User: How does this 94-residue minibinder sit on the Tox-REase-5 domain-containing protein from Mycobacterium paragordonae?

Target: MPYQGQISGMERPPSGYLPEYVEINPQTGLPVDYDGHVLRGPREVFLEAKDGFRGLAFAPDNSYWLSRAEGAVGQATRQLDALPEGAVLEWHVSDPYGAAALRELFDSNGLYDVTVIYTPKL

Starting design: GAVDLENDPIVRAFRRISRILNREAKSGSFTPTKDNPINAFFVKLYSILADPDVSPEEKIEAILQFKELMKKEGLLEKVEEALDELLEEVRKQQ

Backbone model:
């Protein structure tokens, strides 16, 4: 959870759970969670924090990493589907190999509108 | 500093080793649990290779140790070409 707090700018409350920003998918009516939401000028930026993913770069055919890749594609797909018009979706990844692997994964699945950023841990 | 996986010869060589080991696990040559020495060292190795604070000399030693493990486990013939390629690419960093 510490990296999620770094990216979102939110502190862990006494309950131990970080707040999430929720949008409703207009086609399905279902909620979609993001780790954070900020304004950069007039632009809404929705934030997702991923700690690691290095193994996806080195062992993408490993069953564990295939499962995590499937989950990431599903999550990003739902997030893009619910994203407000004109907003940006950013995935901040703590590992540079992990960021590169997720970029490769999203490109191969047609998810070009996800911005993947390597953001080192503080 | 973006990493270019498609043109990273170390990643490319390591992925070849990964594919070979996945085939051997499926055929029953070893069981790829997290407690299995092959899997444990495999994960350690790519973490060492990815760490910019680990010297090329330390990376070379880790590859050589993995090569010895592959020999002990009877898998060296399957992975030797890819391991030697990996070793050669890391040696270029010296």
């Amino acid at each position: 959870m510490p990296y999620q707090g770094q990216i979102s700018g939110m502190e862990r409350p006494p309950s131990g759970y970080l707040p999430e920003y929720v949008e409703i998918n207009p086609q399905t009516g279902l909620p979609v969670d993001y780790d954070g939401h900020v304004l950069r000028g007039p632009r809404e930026v929705f934030l997702e924090a991923k700690d690691g993913f290095r193994g996806l770069a080195f062992a993408p055919d490993n069953s564990y990493w295939l499962s995590r890749a499937e989950g990431a594609v599903g999550q990003a797909t739902r997030q893009l589907d619910a994203l407000p018009e004109g907003a940006v979706l950013e995935w901040h990844v703590s590992d540079p190999y992990g960021a590169a692997a997720l970029r490769e994964l999203f490109d191969s699945n047609g998810l070009y509108d996800v911005t993947v950023i390597y953001t080192p841990k503080l | 500093g973006a990493v270019d996986l498609e043109n990273d010869p170390i990643v490319r060589a390591f992925r070849r080793i990964s594919r070979i080991l996945n085939r051997e696990a499926k055929s029953g040559s070893f069981t790829p649990t997290k407690d299995n020495p092959i899997n444990a060292f495999f994960v350690k190795l790519y973490s060492i290779l990815a760490d910019p604070d680990v010297s090329p000399e330390e990376k070379i030693e880790a590859i050589l140790q993995f090569k010895e493990l592959m020999k002990k486990e009877g898998l060296l013939e399957k992975v030797e070409e890819a391991l030697d390629e990996l070793l050669e690419e890391v040696r270029k960093q010296q």

Advisor: Its first two helices surround target F58 with V11, F14, Y46 and A50. Binder V3 and L5 rest against the helix carrying target A100, while binder R15 hydrogen-bonds to the target's A57 backbone and salt-bridges to its E104. All structures and binding outcomes here are predictions, with no measurements behind them.

User: What do the swaps S47D and A50G do?

Advisor: Predicted affinity is higher, making this the incumbent, the best design so far and the base for further swaps. Both positions now form backbone hydrogen bonds with target R54. Alanine's packing goes, but binder L49 reaches target F58, perhaps because glycine lets the helix settle closer.

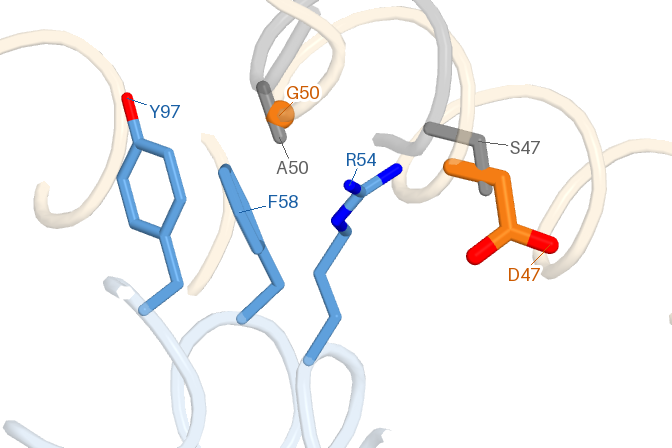
A50G and S47D beside target R54, F58 and Y97, with old side chains gray, new ones orange and target residues blue. The close-ups each come from a single predicted structure, whose polar contacts are dashed; the description keeps to bonds found in a majority of the models.

User: What about F14M, N22H and G50F?

Advisor: The modelled interaction gets far weaker. Binder F14 and G50 meet target F58 and R54, respectively, in the incumbent, but this design cannot be placed reliably, so its contacts offer no explanation.

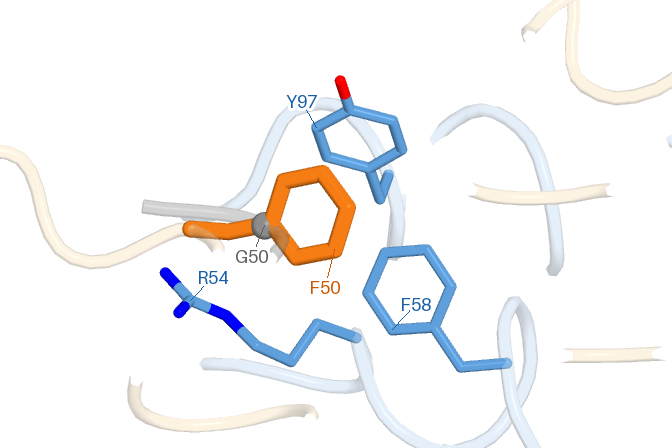
G50F with target R54, F58 and Y97.

User: And F14Y with N22Q?

Advisor: This design is predicted to bind more weakly. Tyrosine still meets target F58 and glutamine still grazes target D61, but binder S18 and F42 leave target A59, and binder R15 loses its salt bridge. The added hydroxyl may nudge the helix.

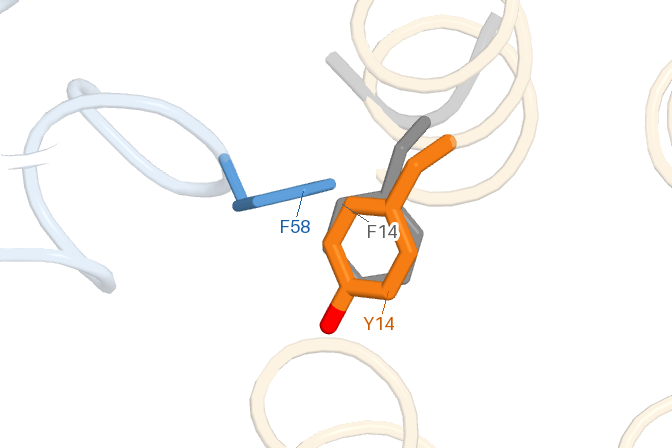
F14Y beside target F58.

User: How do D8E and R15K fare?

Advisor: Predicted affinity is much lower. Glutamate gains packing against target Y97, but lysine keeps only target P60, losing the bonds to A57 and E104. Positive charge alone seems insufficient: arginine's branched tip can reach both partners.

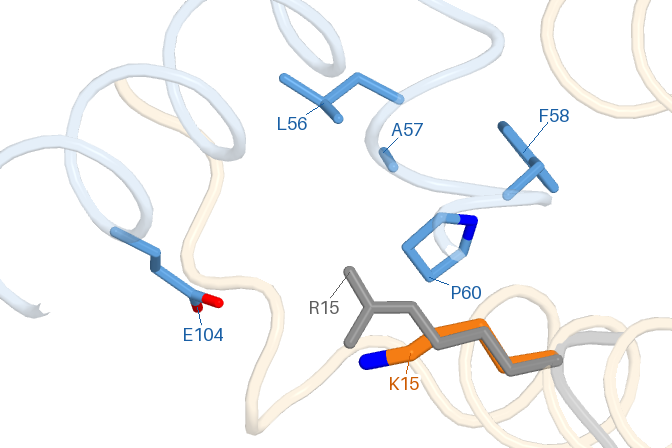
R15K with target A57, P60 and E104.

User: What happens with D8V and S18I?

Advisor: They are predicted to destabilize the complex greatly. Both positions keep their partners, yet binder V3 leaves target P96 and Y97, and binder D4 approaches target E104, where like charges may repel.

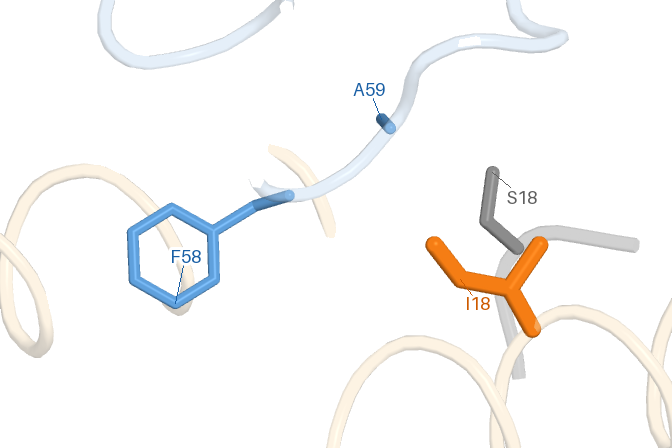
S18I beside target F58 and A59.

User: And L5H with R15P?

Advisor: Binding is predicted to be far weaker. No reliable arrangement emerges, but proline cannot supply arginine's bonds to target A57 and E104, and it probably disturbs the first helix.

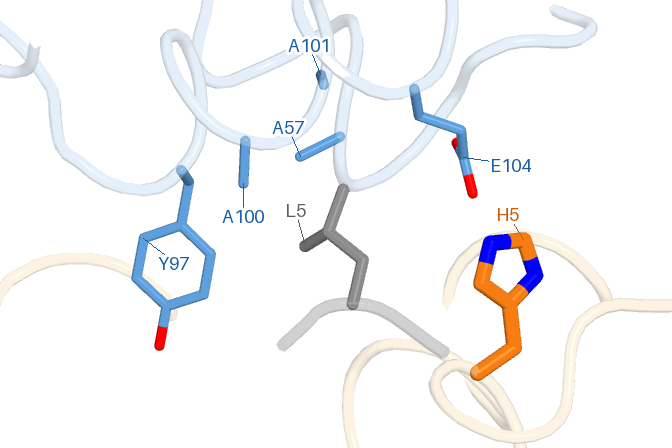
L5H laid onto the incumbent's pose, near target A57, A100, A101 and E104.

User: What about L5M, Y46G and D47W?

Advisor: The modelled interaction gets weaker. Methionine keeps leucine's contacts, and tryptophan adds packing against target G52 and R54. Glycine, however, gives up tyrosine's fit against target G55 and F58 and its hydrogen bond to W65, which may outweigh those gains.

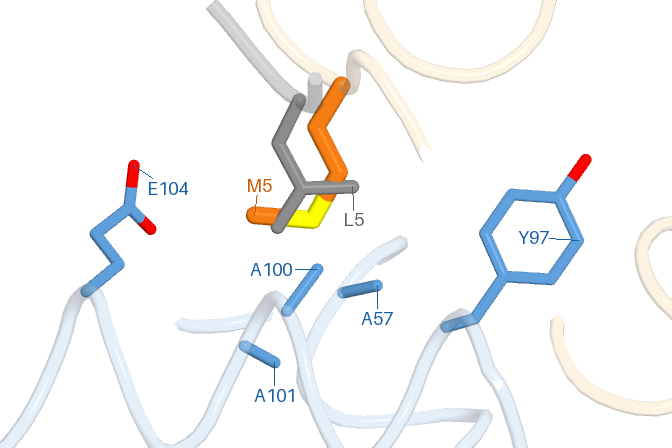
L5M with target A57, A100, A101 and E104.

User: What do N22V, F42M and V43F do?

Advisor: Together they are predicted to improve binding, and all three join the incumbent. Binder F43 reaches target N62 and Y64, where valine had no lasting contact, plausibly because the larger ring spans a gap. Binder V22 rests against target D61, and binder N39 hydrogen-bonds to target N62, although position 42 loses target A59.

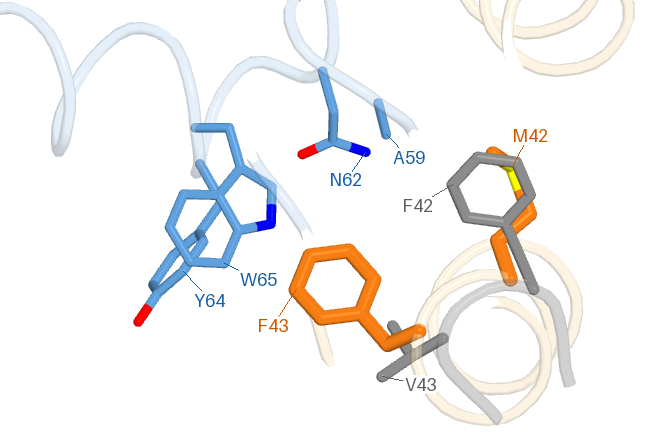
V43F and F42M with target A59, N62, Y64 and W65.

User: How about G1R, R15H and F43Y?

Advisor: Predicted affinity falls sharply. Binder R1 meets target Y118, but Y43 loses target Y64 while hydrogen-bonding to N62. Histidine keeps the bond to target A57 without the E104 salt bridge, probably being too short and mostly uncharged.

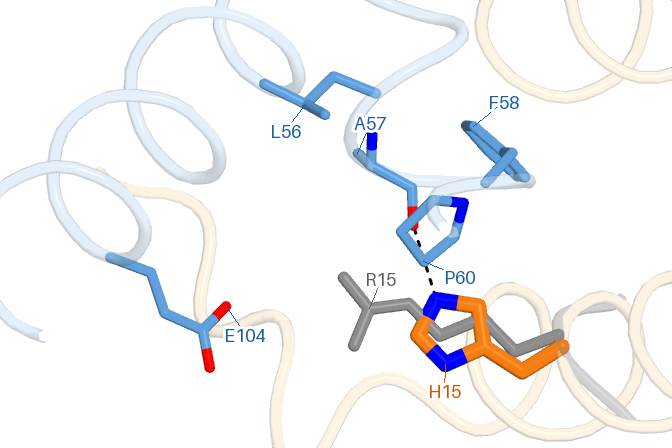
R15H with target A57, F58, P60 and E104.

User: And L5H, F43K and Y46V?

Advisor: These swaps are predicted to impair binding severely. Histidine hydrogen-bonds to target E104, but binder R15 loses its salt bridge there. Lysine abandons target N62 and Y64, and the short valine misses target G55, A59 and W65.

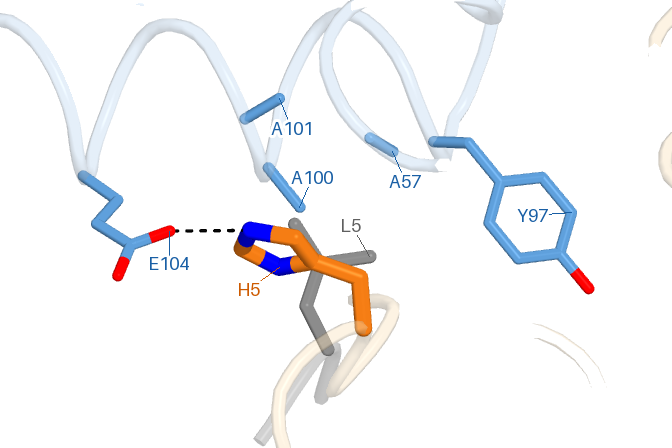
L5H beside target A57, A100, A101 and E104.

User: What comes of I10K and F14I?

Advisor: The design is predicted to bind much more weakly. Lysine hydrogen-bonds to target Y97 and isoleucine still touches target F58, but binder V11 loses that ring, and binder V22 and N39 lose their contacts. A branched side chain may fit here less well than a flat one.

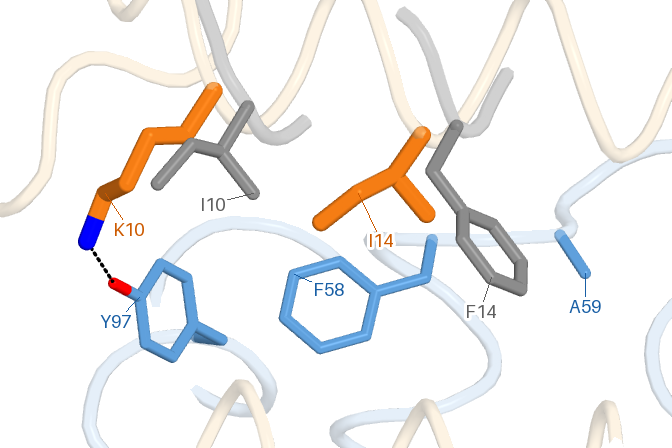
F14I and I10K with target F58, A59 and Y97.

User: And T31P with E81K?

Advisor: Predicted affinity is essentially unchanged, so the incumbent stays. Neither position has a lasting contact with the target, before or after.

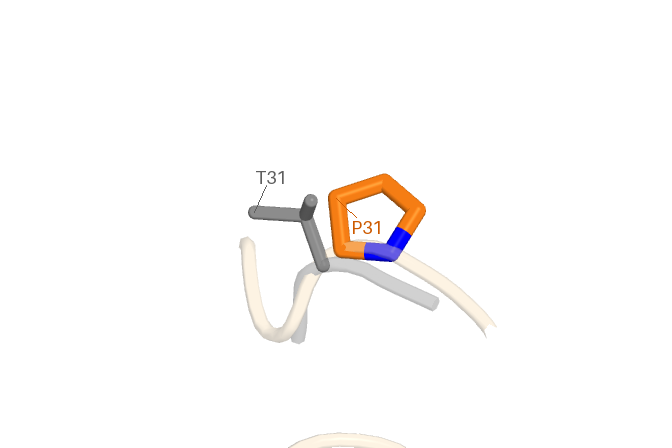
T31P, with no target residue close enough to draw.

User: What about I10L, F14N and R15H?

Advisor: The modelled interaction gets much weaker. Leucine only grazes target F58, as isoleucine does. Asparagine offers that ring a small polar partner, probably a poor match, and histidine again lacks the salt bridge to target E104.

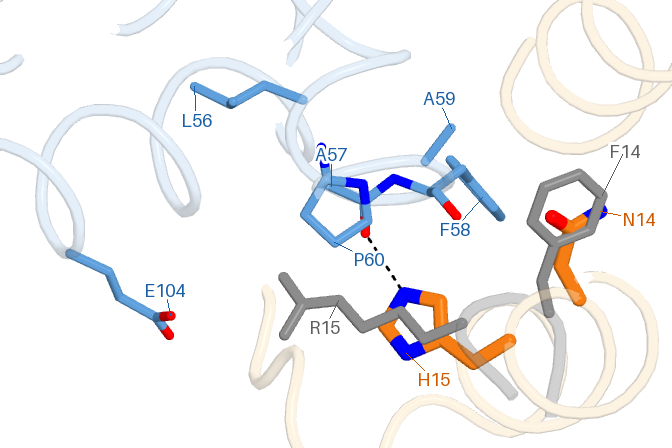
R15H and F14N with target A57, F58, P60 and E104.

User: How do V3S and G50Y fare?

Advisor: They are predicted to destabilize the complex. Tyrosine lies against target F58 and Y97, but binder L49 loses F58. Serine gives up valine's nonpolar contact with target P96 and Y97 and only brushes A100. Either swap could be responsible.

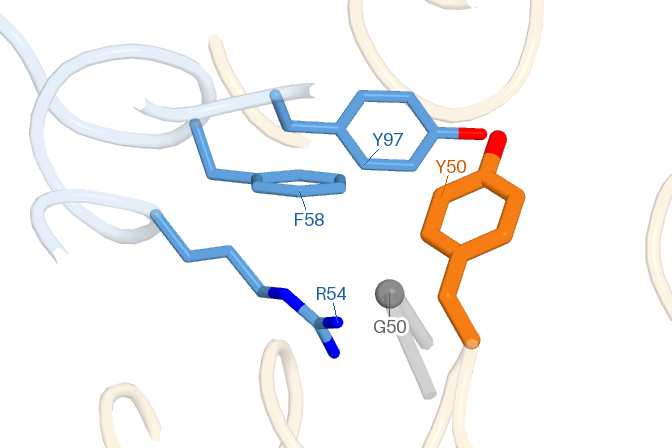
G50Y beside target R54, F58 and Y97.

User: And F14V, Y46M and D47Y?

Advisor: Predicted affinity is far lower. Valine still touches target F58 and the new tyrosine leans on target R54, but methionine loses target R54, G55 and W65. It lacks Y46's broad ring and hydroxyl, which may explain part of the drop.

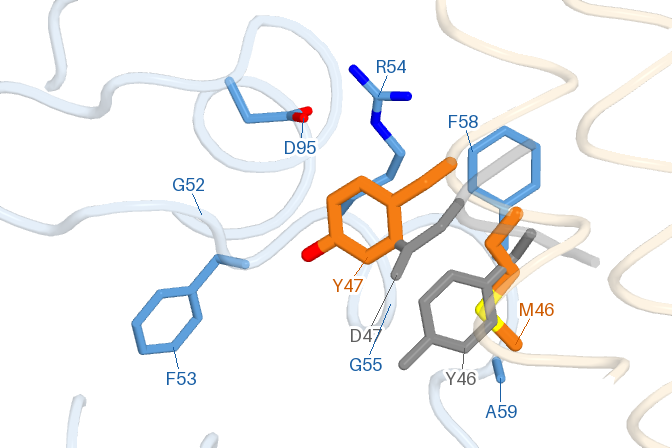
Y46M and D47Y with target R54, G55, F58 and A59.

User: What about F14V with V22N?

Advisor: This pair is predicted to impair binding. Valine retains contact with target F58, presumably covering less of it. Asparagine only skims target D61, where V22 rests, and binder Y46 loses target R54.

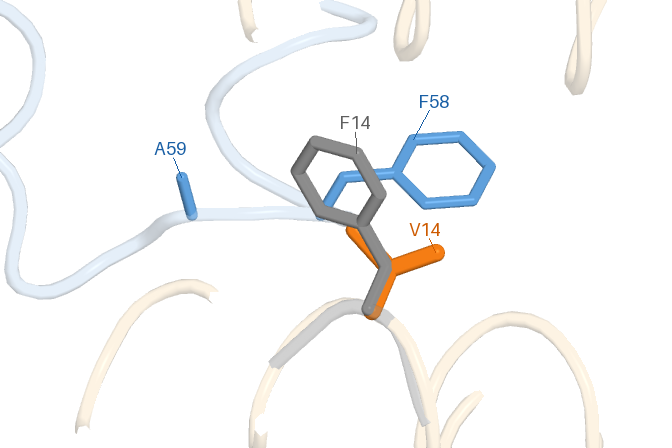
F14V beside target F58 and A59.

User: And R19N, D47E and L49M?

Advisor: The modelled interaction stays about as strong, and the incumbent remains. Asparagine trades packing for a backbone hydrogen bond with target D61, glutamate adds a salt bridge to target R54, and methionine keeps target F58. The new polar contacts bring no evident gain.

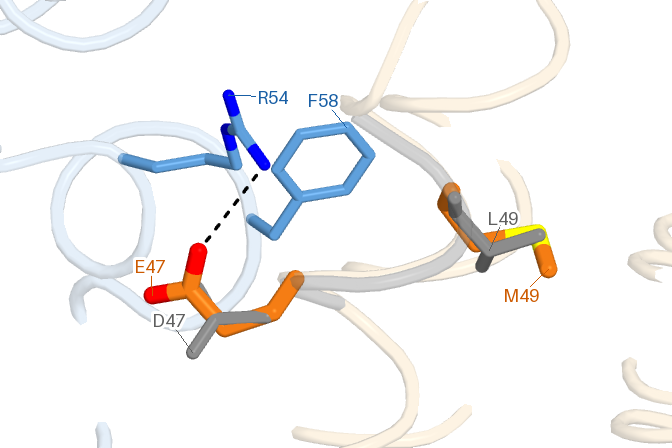
L49M and D47E with target R54 and F58.

User: Which design is best overall?

Advisor: The one carrying N22V, F42M, V43F, S47D and A50G. It is predicted to bind more tightly than the start, with a confidently modelled interface.

Final design: GAVDLENDPIVRAFRRISRILVREAKSGSFTPTKDNPINAFMFKLYDILGDPDVSPEEKIEAILQFKELMKKEGLLEKVEEALDELLEEVRKQQ

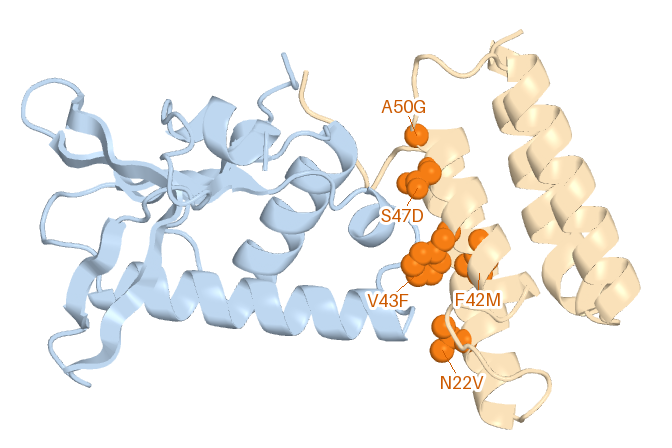
The whole final complex, with the target pale blue, the binder pale orange and side chains that differ from the start as orange spheres.

User: What does this target want from a binder?

Advisor: The swaps come in groups, so individual roles are inferred. The predictions favor nonpolar cover for target F58 from binder V11, F14, Y46 and L49, with phenylalanine at 14 and a tyrosine at 46 that also hydrogen-bonds to target W65. They favor arginine at 15, linking target A57 and E104, and nonpolar V3 and L5 against the helix around target A100.

Around that core, they favor binder D47 with a small G50 beside target R54, and binder V22 with F43 along target D61, N62 and Y64. Binder positions 19, 47 and 49 tolerate some change, as do the noncontacting 31 and 81. The predictions argue against replacing binder R15 or F14, shrinking Y46, or making positions 3, 5 and 43 polar, even when new contacts appear elsewhere.